Side-chain changes in an antibody Fv against a peptidyl-prolyl cis-trans isomerase

The starting design is an antibody Fv modelled against a peptidyl-prolyl cis-trans isomerase, with VH supplying most of the interface. All structures and binding effects described here are predictions, not measurements.

Target sequence: MCIDPTKRYTATMNISHGETVLGDVVIALNAAVAPNTVNNFVSLARYHYYDGLTFHRIIPGFMCQGGDPEGSGRGGPGYRFADELPKQGQYQLGSLAMANAGPDTNGSQFFIISGPSGVGLPPSYSLFGQVVKGMDIIDTIEKAPTGSQDRPNPAVTMNSVVITEHDE

Starting design: VH: QVQLVQSGAEVKKPGASVKVSCKASGYTKSLAYMHWVRQAPGQGLEWMGYIVPFSGNAKYNEKFRGKATMTSDTSASTAYMELSSLRSDDTAVYYCARGSSTIEYLHYWGQGTTVTVSS VL: DIVMTQSPSTLSASVGDRVTITCKASQDVDKWFAWYQQKPGKAPKLLISDATSLESGVPSRFSGSGSGTEFTLTISSLQPDDFATYFCQQLKYLPSTFGQGTKLEIK

Predicted complex (target, then binder):
């Protein structure tokens, strides 16, 4: 485990739509309730795994999904790990949760809840973070034009994902 | 294991409507799509559109916009496709299909529902 | 719409033959491409995803190749169970489109 569970972690995600830089989304990572999921996300971010990846699937009123190095929905880091599920009703706007292909199949893909349909999800997805700054950017990208399989065109890109460790 | 079970064959007159159901059993992913594909007699496959059953979001092949309406009932694990103002050239087998991931090749197919439109 | 053109439309072959079916896209579809098998009265069955990836439970005698605009399905040693109609599909552009089909018949 590369994180210290006694410390607080945030991620700063810089987002572009096409060639337009939209700004930073700041995410509080909840290591207390999802330590293995946060450890995975922090580890991947520190190795620059997410840098330059896209939100390849955006559905208005629902969620924005990304973190697939192939941009296909089938990609991942070459391993899978167990769920850390919330209770029913704990998803909210700006929640970060892991995408999966069924129980205990977490890899690198995650989604950010952008609308009421996402808030209403059953507790089948590991909840590990919350947008605390830049929700206006999430509201902007969820309206991006999309084509086949809800893929944004032009792309919505995570230029960087930078982890900050806090002593408190 | 996902299984898709569709409603039975329908015989309709021109101008009528029909609603085909597709019930999913087994593991059901909230983020997954349900696709609808038609196959006219002796013809190839034609993609009609998809719906995300949980959210109700849908995208249609423009050819079928206004002809087909896709809906879902997540409490019943069932997707629906309604065809309106039926014509003889709407005679086809209608399939529901879904994948196993978010970018979806069609891994699971229903058995098909034959809709016959004749006067 | 992207036109997917299969050749040949009909192919007669014997058990044990190596057969090749091609599919040409009217525009570059990258690897967003699949092959399906359909037997009379049955739903299609996915064989190949992402142009080259063999689906679980599909015999290893099936293989897919190509990217962009030209794609090939190969059956290395034809078996009796392989006589069917084969369809290609592109998934890069809306609407998703299928080829017209290739009927593989026993000689």
């Amino acid at each position: 485990m590369c994180i210290d569970p006694t410390k607080r972690y945030t991620a700063t995600m810089n987002i572009s739509h096409g060639e337009t830089v939209l700004g930073d989304v700041v995410i509080a990572l909840n290591a207390a309730v999802a330590p293995n999921t946060v450890n995975n996300f922090v580890s991947l971010a520190r190795y620059h795994y997410y840098d330059g990846l896209t939100f390849h699937r955006i559905i208005p009123g629902f969620m924005c999904q990304g973190g697939d190095p192939e941009g296909s929905g089938r990609g991942g880091p070459g391993y899978r790990f167990a769920d850390e599920l919330p209770k029913q009703g704990q998803y909210q706007l700006g929640s970060l949760a892991m995408a999966n292909a069924g129980p205990d199949t977490n890899g690198s893909q995650f989604f950010i809840i952008s609308g009421p349909s996402g808030v209403g999800l059953p507790p089948s997805y590991s909840l590990f973070g919350q947008v605390v700054k830049g929700m206006d950017i999430i509201d902007t990208i969820e309206k991006a034009p999309t084509g086949s399989q809800d893929r944004p065109n032009p792309a919505v890109t995570m230029n960087s994902v930078v982890i900050t460790e806090h002593d408190e | 294991q996902v299984q898709l079970v569709q409603s039975g064959a329908e015989v309709k007159k021109p101008g009528a409507s029909v609603k085909v159901s597709c019930k999913a059993s087994g593991y059901t992913k909230s983020l997954a799509y349900m696709h609808w594909v038609r196959q006219a007699p002796g013809q190839g496959l034609e993609w009609m559109g998809y719906i995300v059953p949980f959210s109700g979001n849908a995208k249609y092949n423009e050819k079928f916009r206004g002809k087909a309406t896709m809906t879902s009932d997540t409490s019943a694990s069932t997707a629906y496709m309604e065809l309106s103002s039926l014509r003889s050239d709407d005679t086809a087998v209608y399939y529901c299909a879904r994948g196993s991931s978010t970018i979806e090749y069609l891994h699971y197919w229903g058995q098909g529902t034959t809709v016959t439109v004749s006067s | 719409d992207i036109v997917m053109t299969q050749s040949p439309s009909t192919l007669s072959a014997s058990v044990g033959d190596r057969v090749t079916i091609t599919c040409k896209a009217s525009q570059d579809v990258d690897k967003w491409f699949a092959w399906y098998q359909q037997k009379p009265g049955k739903a299609p069955k996915l064989l190949i995803s992402d142009a080259t990836s063999l689906e679980s439970g599909v015999p290893s005698r099936f293989s897919g190749s190509g990217s962009g605009t030209e794609f090939t399905l190969t059956i290395s040693s034809l078996q009796p169970d392989d006589f069917a109609t084969y369809f290609c599909q592109q998934l890069k552009y809306l609407p998703s489109t299928f080829g017209q089909g290739t009927k593989l018949e026993i000689k």

Numbering is sequential along each chain. Binder residues are labelled VH or VL; unlabelled residues belong to the target.

VH L31, V52 and F54 cover a hydrophobic surface formed by target F62, F111, L121, P122 and Y125. VH Y33, Y50 and K59 make a hydrogen-bond network with R57 and the T146–D150 segment. VL W32 rests against S72 and R151, while VL D50 and VL E55 form salt bridges with R74. Each candidate is built from the best design so far, called the parent.

1. With VH S30M/Y33R/Y105R and VL K92G, the modelled complex seems far more loosely bound. In the parent, VH Y33 hydrogen-bonds to R57 and D150, and the VH S30 backbone bonds to Y125. The candidate cannot be placed reliably, so its contacts are unknown. New arginines near R57 and R74 may cause charge repulsion.

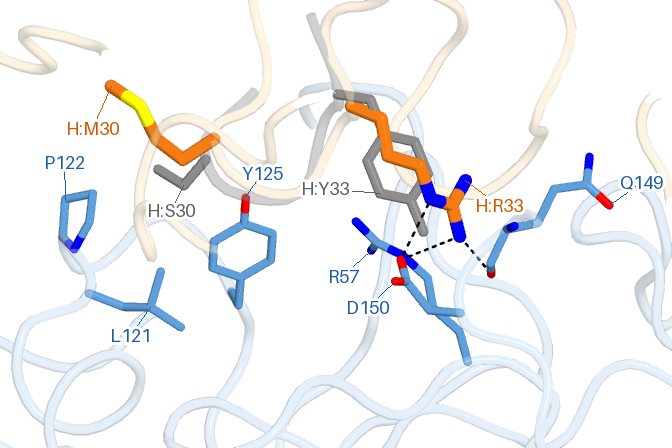
VH Y33R/S30M, with old side chains gray, new ones orange, and target residues including R57, Y125 and D150 blue. Throughout, dashed lines are the polar contacts of just the one model drawn; the text counts only contacts that most of the models share.

2. Candidate VH Y27H/F54L/S55L/K59R has much lower predicted affinity than the parent. No dependable pose emerges. Leucine removes the VH F54 ring from F62, L121 and P122, and arginine may not reproduce the bonds from VH K59 to T146, G147 and D150. Keeping hydrophobicity or charge need not preserve fit.

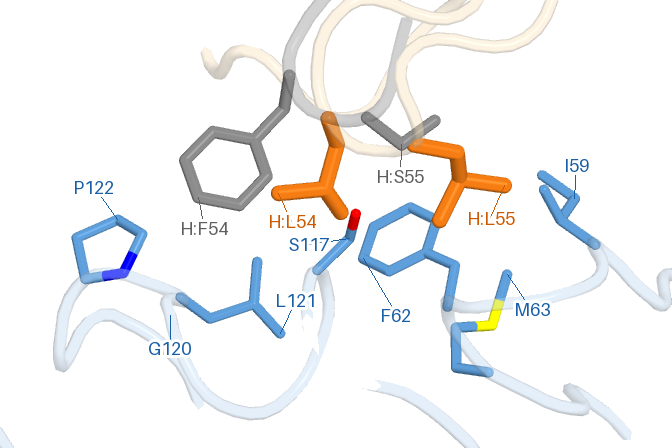
VH F54L/S55L, laid onto the parent's pose, near target F62, L121 and P122.

3. Against the parent, VH I103L with VL D50K likely loses heavily on predicted binding. The parent's VH I103 touches Q149, and its VL D50 pairs with R74. The new arrangement is uncertain. Reversing the charge opposite an arginine is a plausible cause, although the reshaped VH side chain may contribute.

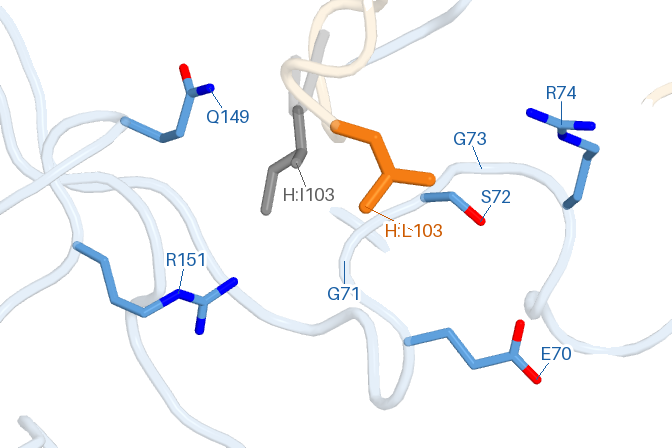
VH I103L near target G73, R74 and Q149.

4. For VH L31W/E104H, computed binding to the target is much lower. VH L31 sits among F62, F111 and Y125 in the parent, whereas VH E104 only grazes Q149. Tryptophan may be too bulky for the leucine's site, but there is no trustworthy pose to confirm this.

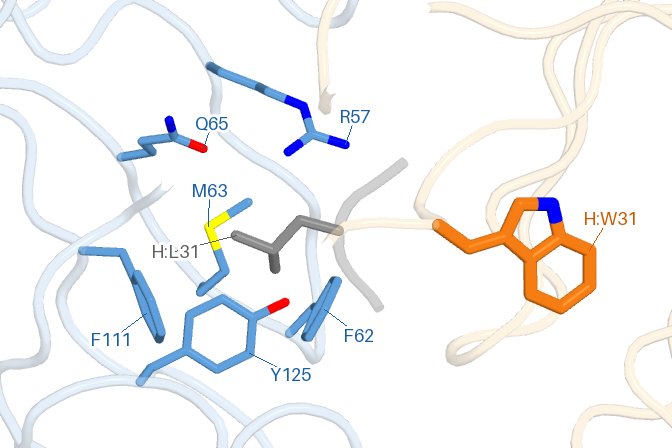
VH L31W, laid onto the parent's pose, among target F62, F111 and Y125.

5. Once VH S30F/L31E/E104H and VL D50Y are introduced, the predicted interaction weakens greatly. The binding geometry is unresolved. Glutamate at VH 31 would bury a charge in hydrophobic surroundings, and tyrosine at VL 50 cannot form a salt bridge with R74. Either could be costly.

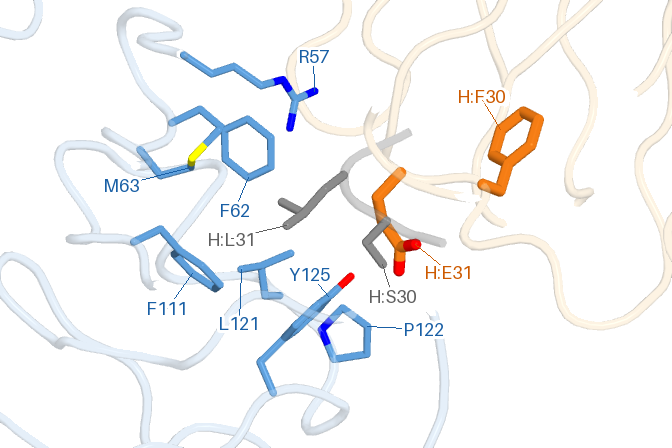
VH L31E/S30F, laid onto the parent's pose, near target F62, P122 and Y125.

6. With VH Y27H/Y50R/E104H and VL L91S, the complex is predicted to be far more loosely bound, and the starting design remains the parent. VH Y50 ordinarily lies against Q149 and D150 and hydrogen-bonds to both. Arginine might seem suited to D150, yet it may lack the shape for these contacts. Without a reliable pose, the cause stays open.

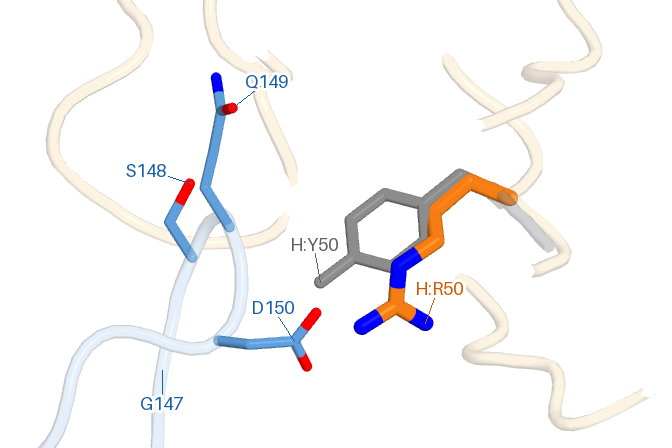
VH Y50R, laid onto the parent's pose, beside target Q149 and D150.

7. Candidate VH S30P/E104D has higher predicted affinity and becomes the parent. Proline gives up the serine's backbone bond and packing with Y125 and rests against P122 instead, possibly also stiffening CDR-H1. The shorter aspartate packs against and hydrogen-bonds to Q149, which glutamate hardly reached. Either mutation could account for the gain.

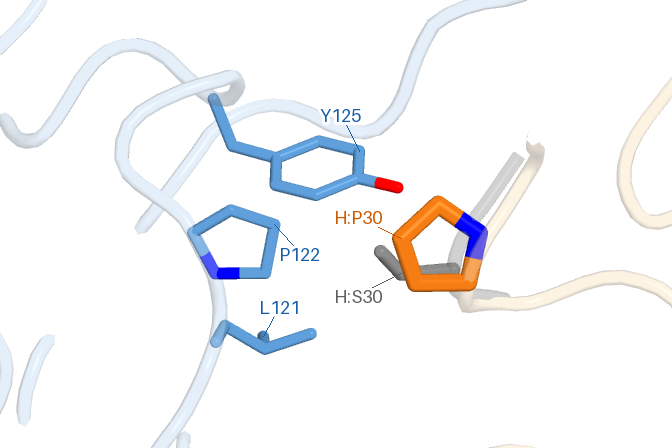
VH S30P beside target L121, P122 and Y125.

8. Against the parent, VH K29N with VL S96M is expected to win on binding by a wide margin, and both mutations are carried forward. The lysine only brushes A101 in this parent, whereas asparagine hydrogen-bonds to Y125 and the N100 backbone. VL M96 lightly touches S148 and Q149, and VH I103 gains contact with G73. Anchoring of CDR-H1 is an attractive explanation, though neither mutation is tested alone.

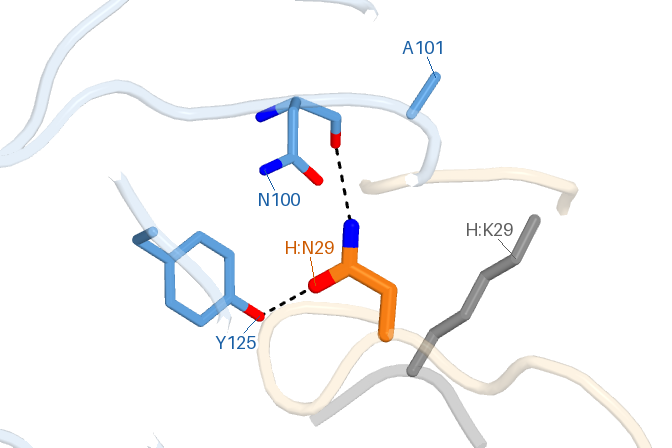
VH K29N near target N100, A101 and Y125.

9. For VH Y27Q/F54W/S55M with VL L94H, predicted binding is much lower. In the parent, VH F54 and VH S55 both meet F62, VH Y27 covers G102, and VL L94 lies on G147 and S148. Enlarging two neighbours at F62 may crowd that surface, but the candidate's placement is too uncertain to tell.

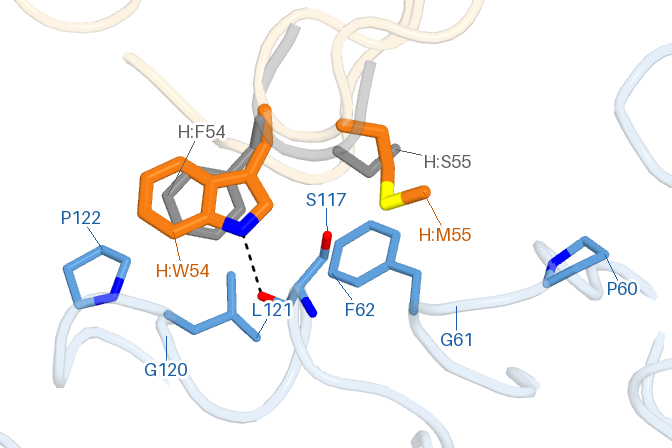
VH F54W/S55M near target F62, G120, L121 and P122.

10. Once VH L31Q and VL E55W are introduced, the modelled interaction weakens. Glutamine hydrogen-bonds to Y125 but loses the leucine's aromatic packing partners and its backbone bond to R57. Nearby, VH N29 loses its hydrogen bonds and VH P30 leaves P122. VL 55 has no stable contact in this parent or the candidate, which points to disruption of CDR-H1.

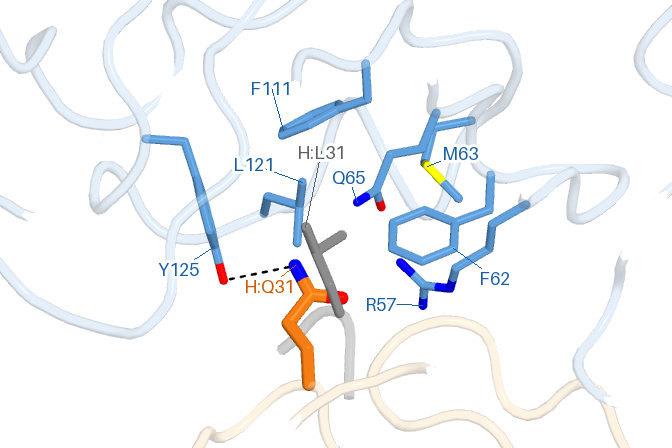
VH L31Q among target R57, F62, F111 and Y125.

11. With VH Y33W/Y50N and VL S49A/D50Y, the computed complex seems more loosely bound. Tryptophan keeps the packing at VH 33 and the bond to D150, but not the bonds to R57 and Q149. VH N50 makes no lasting contact, VH K59 releases the backbone of T146 and G147, and VL Y50 trades the R74 salt bridge for contact with S72. The thinner polar network probably outweighs new contacts with M63 and G73.

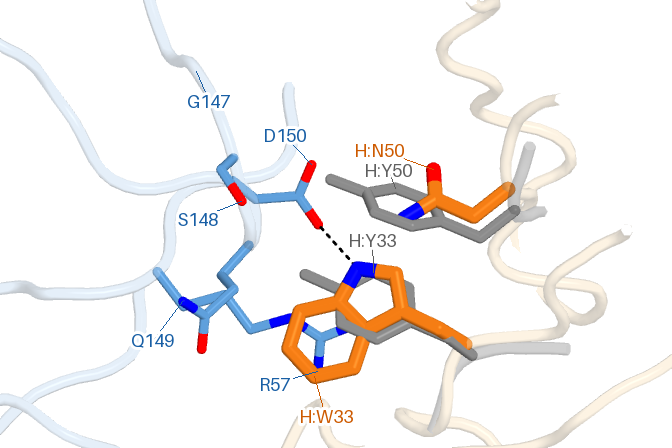
VH Y33W/Y50N beside target R57, Q149 and D150.

12. The candidate carrying VH D104S and VL L94Q has lower predicted affinity than the parent. Serine adds hydrogen bonds to Q149, while glutamine keeps contact with S148 but loses G147. Losing the leucine's nonpolar packing may be responsible, though the contacts do not clearly explain the result.

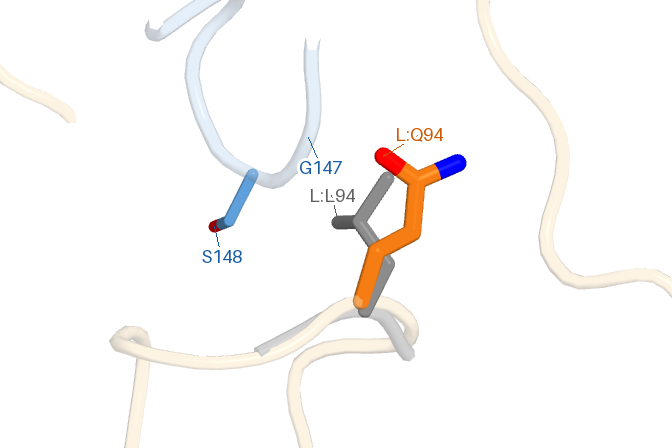
VL L94Q beside target G147 and S148.

13. Against the parent, VH Y50I/T102S/D104T with VL D50S is predicted to lose badly on binding. No reliable pose is found. Isoleucine lacks the ring and hydroxyl that VH Y50 presents to Q149 and D150, and VL S50 offers R74 no negative charge. These losses may add up.

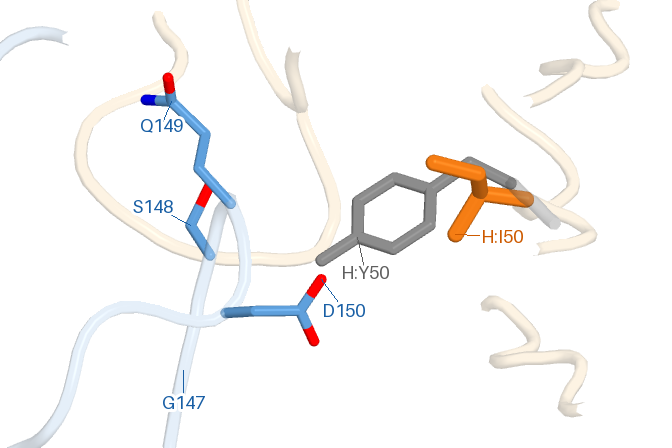
VH Y50I, laid onto the parent's pose, beside target S148, Q149 and D150.

14. For VH N29D/I103D/D104A with VL K92E, predicted binding is roughly steady, so the parent is kept. VH D103 forms a salt bridge with R74, VL E92 forms one with R151, and VH S101 gains bonds to Q65 and N100. VH D29 holds Y125 but loses the N100 backbone, perhaps because aspartate lacks asparagine's side-chain donor. Gains and losses may cancel.

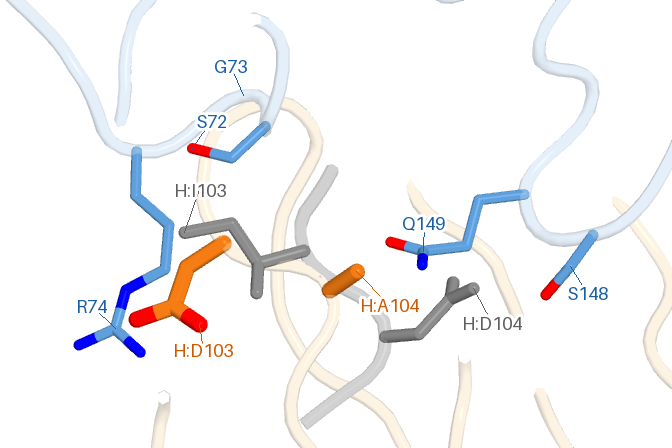
VH I103D/D104A near target G73, R74 and Q149.

15. Once VH S55A/I103D/D104A and VL M96N are introduced, the predicted interaction strengthens, and all four mutations are kept. VH D103 retains packing with G73 and R74 and gains a salt bridge to R74, while VL D50 loses its own. VL N96 hydrogen-bonds to S148, the alanines preserve contact with F62 and Q149, and VH L31 also reaches M63 and A99. Candidate 14 shares VH I103D/D104A, so the difference presumably lies in the accompanying mutations.

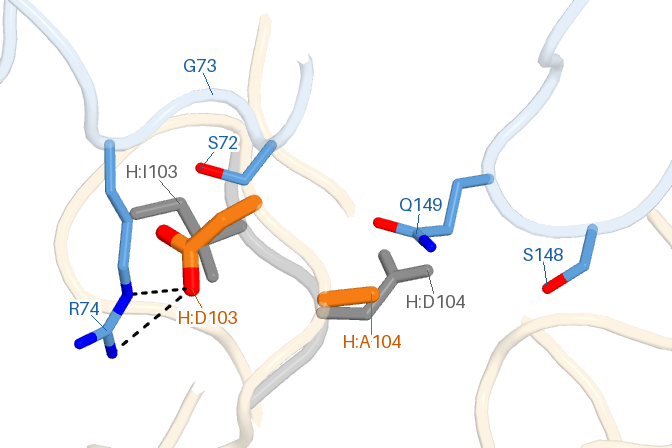
VH I103D/D104A with target G73, R74, S148 and Q149.

Candidate 15 is the best overall and is predicted to bind far better than the starting design. It carries VH K29N/S30P/S55A/I103D/E104A and VL S96N.

Final design: VH: QVQLVQSGAEVKKPGASVKVSCKASGYTNPLAYMHWVRQAPGQGLEWMGYIVPFAGNAKYNEKFRGKATMTSDTSASTAYMELSSLRSDDTAVYYCARGSSTDAYLHYWGQGTTVTVSS VL: DIVMTQSPSTLSASVGDRVTITCKASQDVDKWFAWYQQKPGKAPKLLISDATSLESGVPSRFSGSGSGTEFTLTISSLQPDDFATYFCQQLKYLPNTFGQGTKLEIK

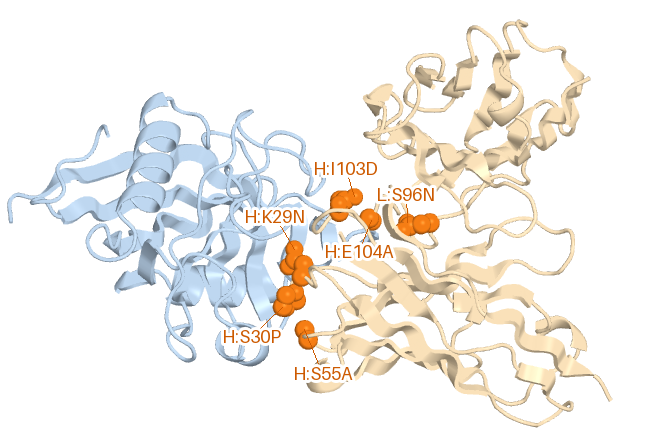
The final complex, with the target pale blue, the binder pale orange, and side chains that differ from the start as orange spheres.

The predictions favor a binder that fits the hydrophobic surface around F62 while keeping the polar network around D150. The former suits leucine at VH 31 and phenylalanine at VH 54, flanked by proline at VH 30 and a small residue at VH 55. The latter suits tyrosines at VH 33 and VH 50 and lysine at VH 59.

Around these anchors, the favored designs place asparagine at VH 29 for N100 and Y125, an acidic residue such as VH D103 near R74, and VL L94 and VL N96 beside S148. VH 104 accommodates aspartate or alanine against Q149.

The predictions disfavor bulky or polar replacements at VH 31, substitutions of the anchoring aromatics, and added positive charge near R57 or R74. Every candidate combines mutations, so these preferences are inferred from groups of changes.